# Design review: a minibinder against a Nocardia DUF3168 domain

The target is a DUF3168 domain-containing protein from Nocardia.

Target sequence: MPRYPNVHEVLIALLSPIASTVKARRPAQPLPYNVVRRIGGNEDGITDRPVVRVDTYAATDERAEQLKEACRQRITESGGTLVGTILIDFAHEVSGGMDALASEPSDHRQSAVYQMSFRAS

Starting minibinder: GISAEELLRWMRSMVDDYLTGGRRPEANDPRYLEPVKRFLRISMEVYPDDPEVRRVAESYLRLLQ

Co-folded model of the target and the binder:
């Protein structure tokens, strides 16, 4: 089978300058941070097209929205760039930010969904 | 690191996709032009002293004006 990049590793590298970025939320994770998850997408033997969700957590709604917007800009401008030796073929936003409807912690969450494209190595 | 030959292959592949508008969703999305141009520019930054990388990237950038 063709080998495709691991989108979680790409997003962790791409978003780490903005905030700590992880694959799974952990208890007592220091704010602010991003959680990145592949939630779908297919590969066709030549290109992998993951659909990814990025959740940004911060101490206030305003800060979460600011960081989410920074992540959106960085992801949507990442097409045609290299992360290490990995080409991001294309990236675009599928669904815009969502307010923190999850849980009652003091954390505020902003979510967005993107589709990215990667060619096999 | 990524080789100059791999960059040249990617440049050709991305430009061909954009120009042909084939079956790939990327090729038919008008937003794909900027990623193609961006990769052409980045390739020259990765190999600033490679005349073939420069020649090919600049030729494609002129074509995509």
């Amino acid at each position: 089978m063709p080998r495709y990049p691991n989108v979680h590793e790409v997003l962790i590298a791409l978003l780490s300058p903005i905030a700590s970025t992880v694959k799974a939320r952990r208890p007592a994770q220091p704010l602010p941070y991003n959680v990145v998850r592949r939630i779908g997408g297919n590969e066709d033997g030549i290109t992998d097209r993951p659909v990814v969700r990025v959740d940004t957590y911060a101490a206030t709604d305003e800060r979460a929205e600011q960081l989410k917007e920074a992540c959106r800009q960085r992801i949507t401008e990442s097409g045609g760039t290299l992360v290490g030796t990995i080409l991001i073929d294309f990236a675009h936003e599928v669904s815009g930010g969502m307010d923190a409807l999850a849980s009652e912690p003091s954390d505020h969450r902003q979510s967005a969904v993107y589709q990215m494209s990667f060619r096999a190595s | 690191g990524i080789s100059a030959e791999e960059l040249l292959r990617w440049m050709r592949s991305m430009v061909d996709d954009y120009l042909t508008g084939g079956r790939r969703p990327e090729a038919n999305d008008p937003r794909y032009l900027e990623p193609v141009k961006r990769f052409l520019r980045i390739s020259m930054e990765v190999y600033p002293d490679d005349p073939e990388v420069r020649r090919v990237a600049e030729s494609y950038l002129r074509l995509l004006q």

Every structure and binding outcome below was computed from predicted interfaces; nothing has been measured.

## Helix 1, facing the target's Leu87 and Arg119

The starting design served as the first template. The first mutant changed methionine 14 to tyrosine, in the middle of helix 1. It behaved as a compromised binder in the predictions, so the template stayed as it was. Methionine 14 had made only light contact with target Gly80, Leu87, Asp89 and Arg119. Tyrosine 14 sat firmly against Gly80, Leu87 and Asp89 and hydrogen-bonded to the backbone of Asp89. Nearby, however, binder Arg24 lost its salt bridge with Asp89, and binder Ile2 lost its contact with Thr85. The bulkier ring may have gained its contacts at its neighbors' expense.

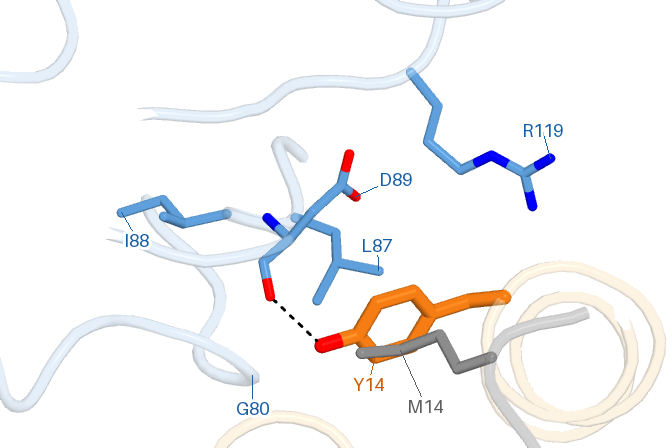
Methionine 14 (gray) to tyrosine (orange), with target Gly80, Leu87, Ile88, Asp89 and Arg119 in blue. Only one of the repeated predictions is pictured each time, with dashes for its possible hydrogen bonds; some don't hold up in repeat predictions, and the text doesn't count them.

## The loop between the helices

The next mutant changed arginine 24 to glycine, in the loop after helix 1. Summed up in a word, its predicted binding was better, and the change was carried into the template. Arginine 24 had hydrogen-bonded to target Thr47 and formed a salt bridge with Asp89, but it also lay close to two target arginines, Arg49 and Arg119. Glycine 24 made no lasting contact. Its neighbor, binder Arg23, took over both the Thr47 hydrogen bond and the Asp89 salt bridge. A likely reason for the gain is that one arginine did the useful work with less positive charge crowded together.

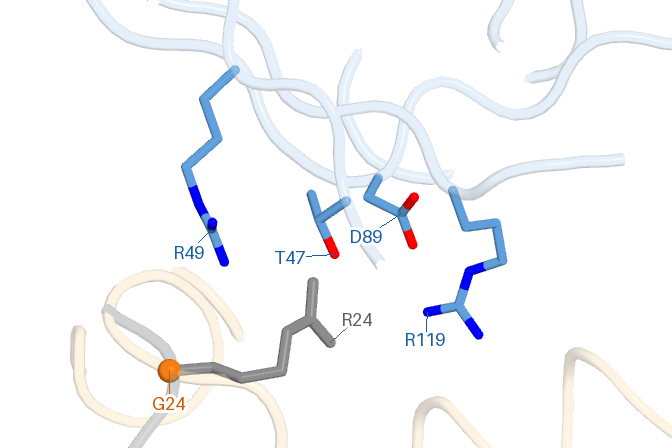
Arginine 24 (gray) to glycine (orange), near target Thr47, Arg49, Asp89 and Arg119.

With glycine 24 in place, arginine 23 was changed to tyrosine. The predicted consequence was weakened binding, and the template was kept. Arginine 23 had rested against target Ile46 and Thr47, hydrogen-bonded to Thr47 and paired with Asp89. Tyrosine 23 turned to Asp89, Phe90 and Arg119, hydrogen-bonding to Asp89 and Arg119. The Thr47 contact was gone, and binder Glu26 lost its salt bridge with target Arg49. Tyrosine can hydrogen-bond but carries no positive charge to offer Asp89, which probably contributed.

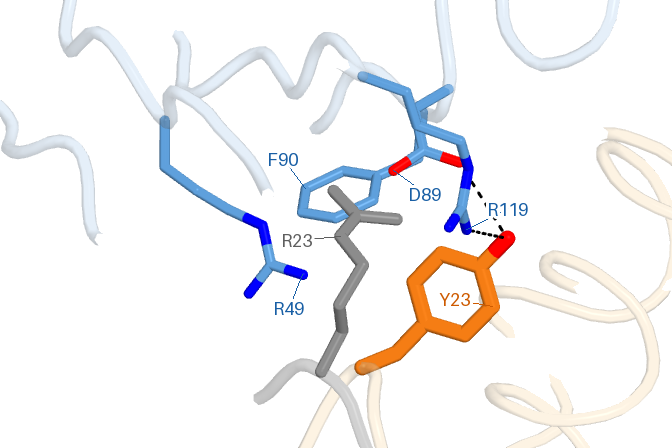
Arginine 23 to tyrosine, the old binder laid onto the new pose, with target Arg49, Asp89, Phe90 and Arg119.

Two residues along, proline 25 was changed to leucine. By prediction, this change seems to hurt, and it was not kept. Proline 25 had lain against target Arg49; leucine 25 moved to Phe90 instead. Binder Tyr32 gained contacts with Asp89 and Arg119, but two salt bridges disappeared: binder Arg23 with Asp89, and binder Glu26 with Arg49. Leucine's greasy contact with Phe90 was probably poor payment for those charge pairs.

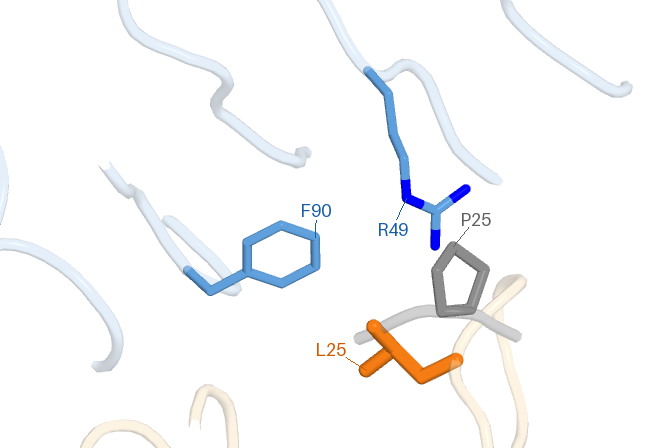
Proline 25 (gray) to leucine (orange), beside target Arg49 and Phe90.

## The N-terminus and the middle of helix 2

Isoleucine 2, near the binder's N-terminus, was changed to phenylalanine. Predicted affinity for the target was far lower than the template's, and the change was dropped. Isoleucine 2 had touched target Leu82 and Thr85 only lightly. The phenylalanine mutant gave no reliable predicted complex, so its contacts can't be read. Its larger ring may not suit a spot that held a smaller side chain, but the contacts can't confirm this.

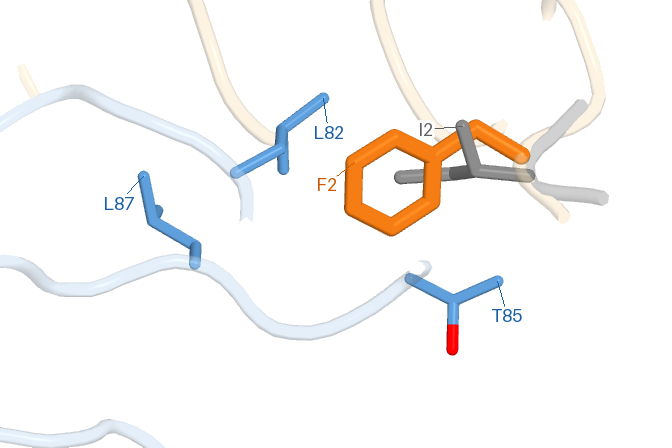
Isoleucine 2 to phenylalanine, the variant laid onto the earlier design's pose, with target Leu82, Thr85 and Leu87.

Next, arginine 38, midway along helix 2, was changed to alanine. Honestly, this mutant looks like a big step backward on the computed ranking, and the template stood. Arginine 38 had hydrogen-bonded to the backbone of target Glu77 and Gly79 while lying against Glu77 and Thr81. Alanine is too short and nonpolar to replace those hydrogen bonds, which fits the large loss, although the mutant's own placement was not trustworthy.

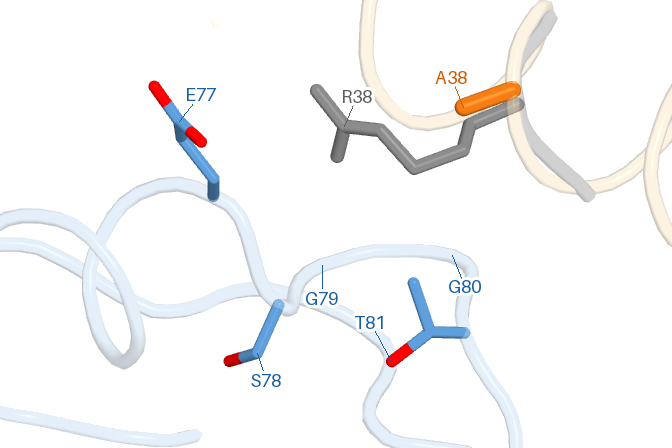
Arginine 38 to alanine, the variant laid onto the earlier design's pose, with target Glu77, Ser78, Gly79, Gly80 and Thr81.

## Helix 1 and the loop again

Methionine 14 was tested again, this time changed to leucine. The mutant behaved as a badly compromised binder in the predictions, and methionine remained in the template. Leucine 14 sat against target Leu87 and Asp89, a firmer local contact than before. Elsewhere, binder Arg23 lost its salt bridge with Asp89, Glu26 lost its own with Arg49, and Pro25 came away from Arg49. Those losses may account for the drop, but the contacts don't show why so mild a change would cause them.

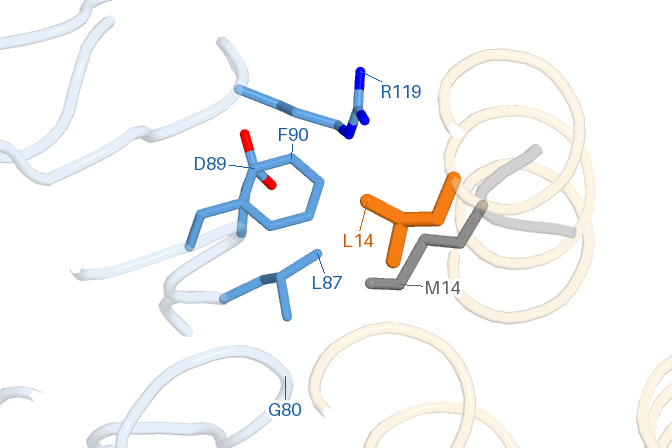
Methionine 14 (gray) to leucine (orange), with target Gly80, Leu87, Asp89, Phe90 and Arg119.

Proline 25 was then changed to aspartate. In a word, the prediction was worse, and by a wide margin; proline stayed. Aspartate 25 formed a salt bridge with target Arg49, where proline had only made contact. Yet binder Glu26 lost its salt bridge with the same arginine, and Arg23 lost its pairing with Asp89. The new acid probably replaced an existing partner of Arg49 rather than adding to it.

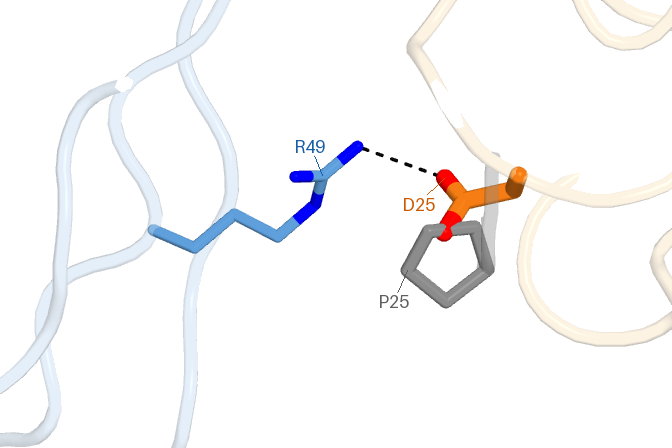
Proline 25 (gray) to aspartate (orange), beside target Arg49.

Aspartate 29, at the end of the loop just before helix 2, was changed to arginine. The predicted consequence was much weaker binding, so the change was discarded. Aspartate 29 had rested against target Phe90. Arginine 29 held no lasting contact, and although binder Asn28 moved onto Phe90, Glu26 lost its salt bridge with Arg49. Reversing the charge probably disturbed the loop around it.

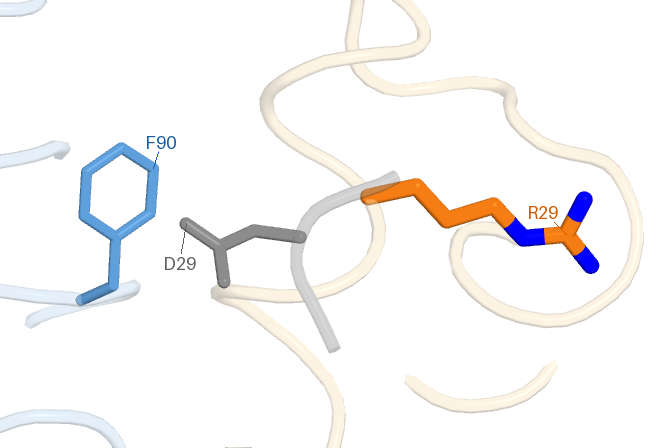
Aspartate 29 (gray) to arginine (orange), beside target Phe90.

## Where helix 2 meets Gly79 and Phe90, and the loop beside it

Proline 35, in the first part of helix 2, was changed to glutamate. The change seems to hurt a great deal, as modelled, and was not adopted. Proline 35 had fitted against target Gly79 and Phe90. No dependable complex was predicted for the mutant. One plausible reason is that a negative charge was placed in a region that includes target Asp89.

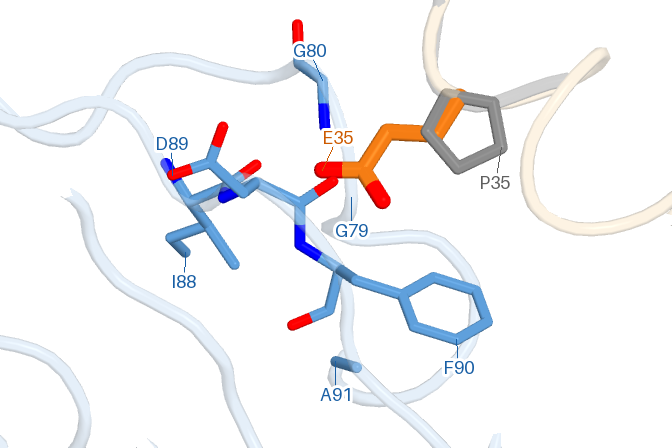
Proline 35 to glutamate, the variant laid onto the earlier design's pose, with target Gly79, Gly80, Ile88, Asp89, Phe90 and Ala91.

The same proline was also changed to leucine. Predicted affinity was again far lower than the template's, and proline 35 was retained. Here too the model settled on no reliable placement. Leucine adds no charge, so repulsion can't be the explanation; its extra bulk against Gly79 and Phe90 might be.

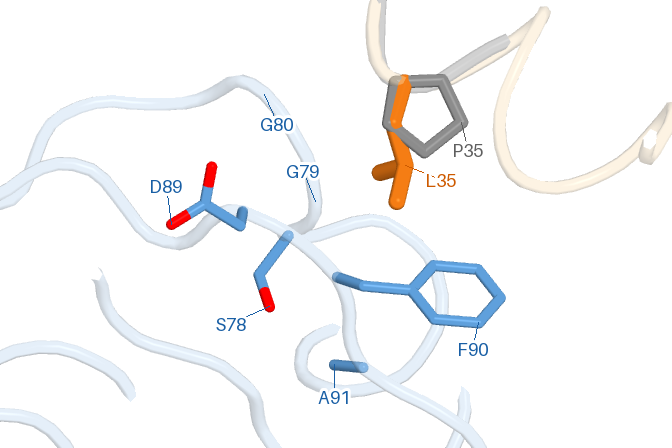
Proline 35 to leucine, the variant laid onto the earlier design's pose, with target Ser78, Gly79, Gly80, Asp89, Phe90 and Ala91.

Back in the loop, arginine 23 was changed to phenylalanine. Honestly, the prediction looks like a step backward, and arginine was kept. Phenylalanine 23 lay against target Phe90, giving up the Thr47 hydrogen bond and the Asp89 salt bridge. Binder Met14 gained contacts with Asp89 and Arg119, while Glu26 lost its salt bridge with Arg49. An uncharged ring can't replace arginine's pairing with Asp89, a likely part of the cost.

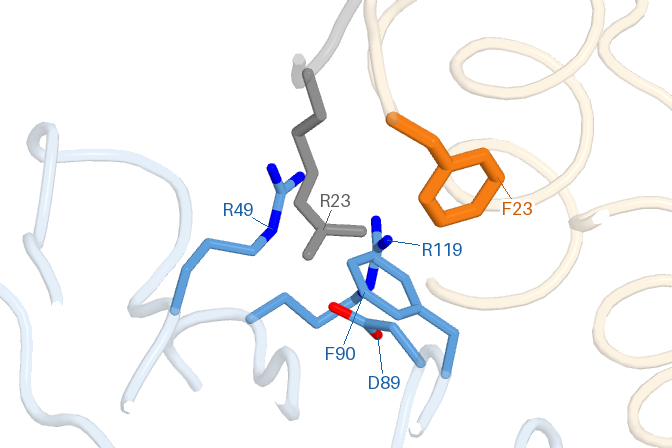
Arginine 23 to phenylalanine, the old binder laid onto the new pose, with target Arg49, Asp89, Phe90 and Arg119.

Tyrosine 32, near the start of helix 2, was changed to isoleucine. It behaved as a severely compromised binder by prediction, leaving the template unchanged. Both side chains sat against target Phe90, so that contact survived in some form. Binder Arg23 lost its salt bridge with Asp89, and Trp10 lost contact with Arg119. Replacing an aromatic ring with a smaller aliphatic group may have weakened the fit against Phe90.

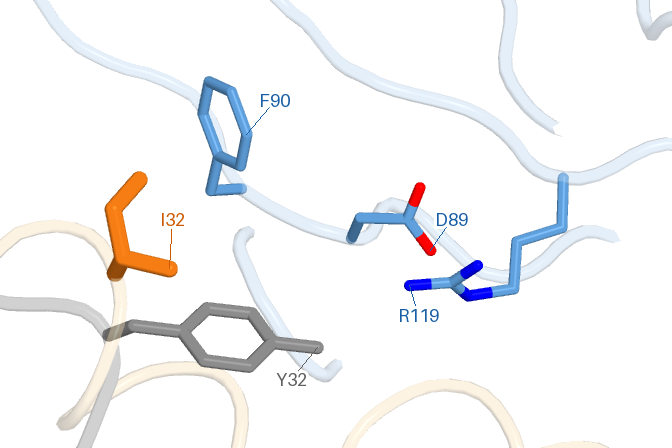
Tyrosine 32 (gray) to isoleucine (orange), with target Asp89, Phe90 and Arg119.

Proline 35 was next changed to asparagine. In a word, predicted binding was better, and asparagine 35 joined glycine 24 in the template. It kept the contact with target Gly79, gave up Phe90, and hydrogen-bonded to the backbone of Asp89. Binder Arg23 also gained a hydrogen bond to the backbone of Ile46. There were costs: Tyr32 left Phe90, and Arg38 lost its contacts with Glu77. A small, uncharged polar side chain probably suits this spot because it can reach the backbone without adding charge or much bulk.

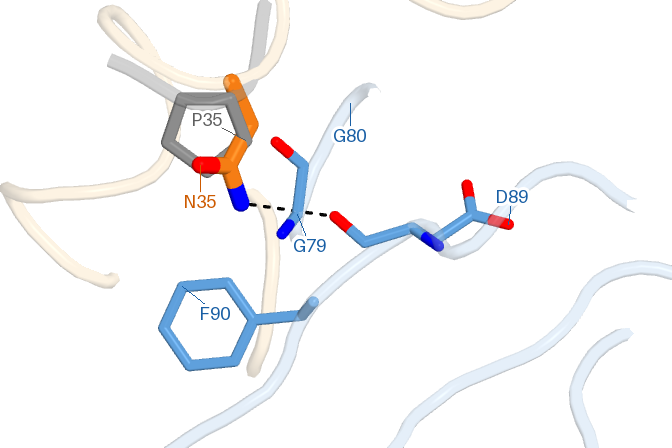
Proline 35 (gray) to asparagine (orange), with target Gly79, Gly80, Asp89 and Phe90.

Aspartate 29 was revisited in this new template and changed to leucine. The predicted consequence was greatly weakened binding, and aspartate stayed. Leucine 29 still lay against target Phe90, but binder Pro25 lost Arg49 and Glu26 lost its contact with Ser117. Contact with Phe90 is evidently not all that aspartate provides; its negative charge may matter, though the contacts don't show how.

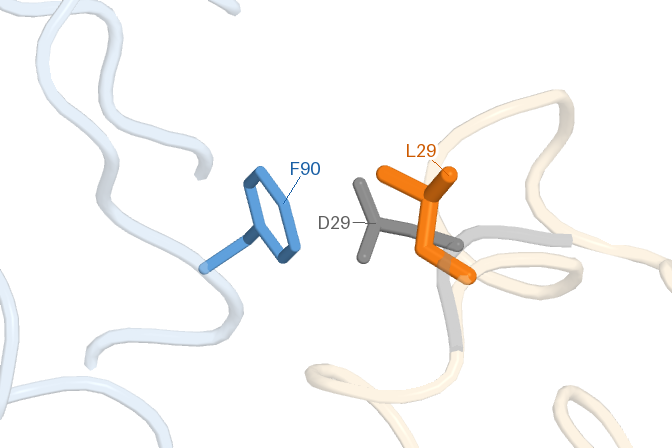
Aspartate 29 (gray) to leucine (orange), beside target Phe90.

## Along helix 2 and back to helix 1

Phenylalanine 39, in helix 2, was changed to histidine. The change seems to hurt badly in the modelled complex, and it was rejected. Phenylalanine 39 had sat against target Gly80, Leu82 and Leu87, with its backbone hydrogen-bonded to that of Gly80. Histidine 39 kept only Leu87. Histidine is more polar, a probable mismatch for a spot lined by leucines.

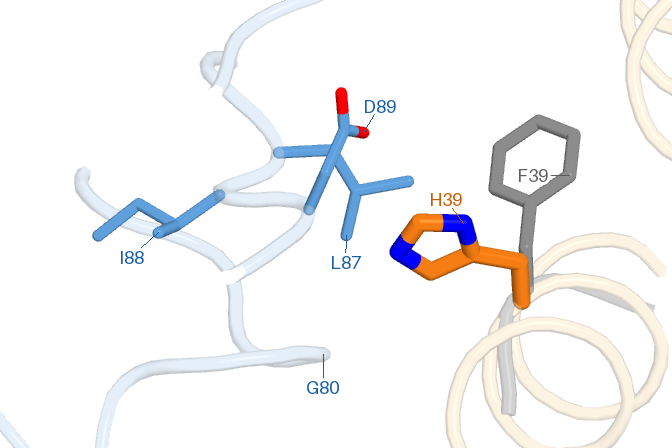
Phenylalanine 39 to histidine, the old binder laid onto the new pose, with target Gly80, Leu87, Ile88 and Asp89.

Methionine 14 was changed once more, to threonine. Predicted affinity was lower than the template's, so methionine held its place. In this template, methionine 14 rested against target Leu87. Threonine 14 hydrogen-bonded to Arg119 instead, and binder Trp10 lost Leu82. The shorter, more polar side chain probably gave up useful greasy contact.

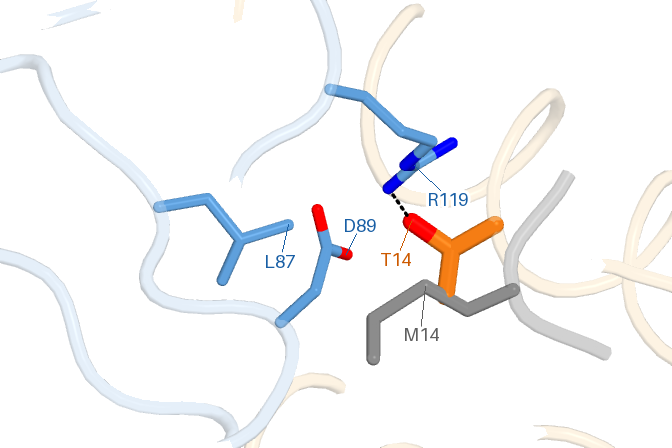
Methionine 14 (gray) to threonine (orange), with target Leu87, Asp89 and Arg119.

Finally, arginine 38 was changed to isoleucine. Honestly, the computed result looks like a large step backward, and arginine was retained. It had hydrogen-bonded to the backbone of target Gly79 and lain against Thr81. The mutant had no trustworthy placement. Isoleucine has bulk but cannot make that side-chain hydrogen bond, a likely reason for the loss.

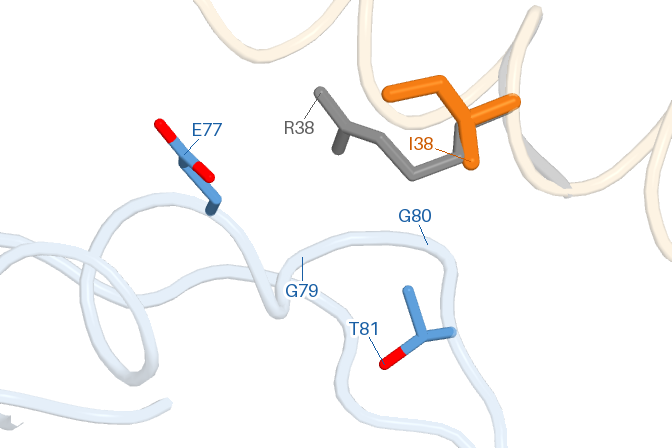
Arginine 38 to isoleucine, the variant laid onto the earlier design's pose, with target Glu77, Gly79, Gly80 and Thr81.

## The final design

The best design carries two changes, arginine 24 to glycine and proline 35 to asparagine. Its predicted binding is far better than the starting design's, with a confidently modelled interface.

Final sequence: GISAEELLRWMRSMVDDYLTGGRGPEANDPRYLENVKRFLRISMEVYPDDPEVRRVAESYLRLLQ

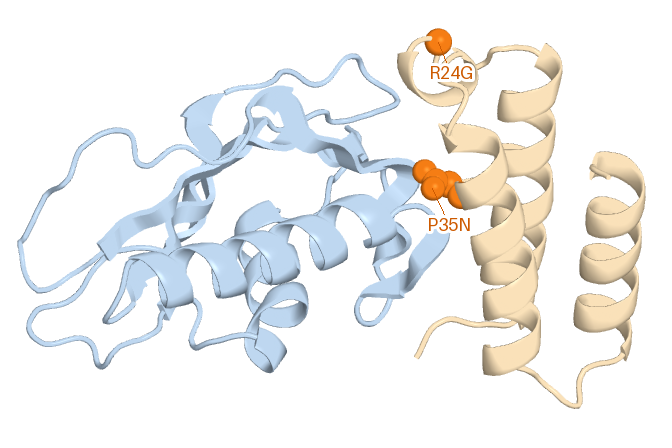
The whole final complex, target pale blue and binder pale orange, with the changed side chains at 24 and 35 as orange spheres.

## What this target wants from a binder

The predictions favor a greasy patch on the binder facing target Leu82 and Leu87. Phenylalanine 39 is central to it, and histidine was a poor substitute. Isoleucine 2 should not simply be enlarged to phenylalanine. At position 14, methionine outranked tyrosine, leucine and threonine, so neither added local contact nor a new hydrogen bond was enough.

In helix 2, position 38 wants arginine, whose side chain reaches the target backbone at Gly79; alanine and isoleucine both failed badly in the predictions. Position 35 favors a small, uncharged polar side chain: asparagine outranked proline, while glutamate and leucine fell far behind it. Tyrosine 32 is worth keeping over isoleucine, though that comparison predates asparagine 35.

In the loop, the predictions favor one arginine, at 23, with glycine at 24, rather than two arginines near target Arg49 and Arg119. Aromatic replacements at 23 did worse. Glutamate 26 pairs with Arg49, and proline 25 is best left alone, since both replacements there cost that pairing. Aspartate 29 should also stay, although why it matters is unclear.

The broader caution is to judge a change by the whole interface: several mutants gained a contact at the changed position and still ranked lower.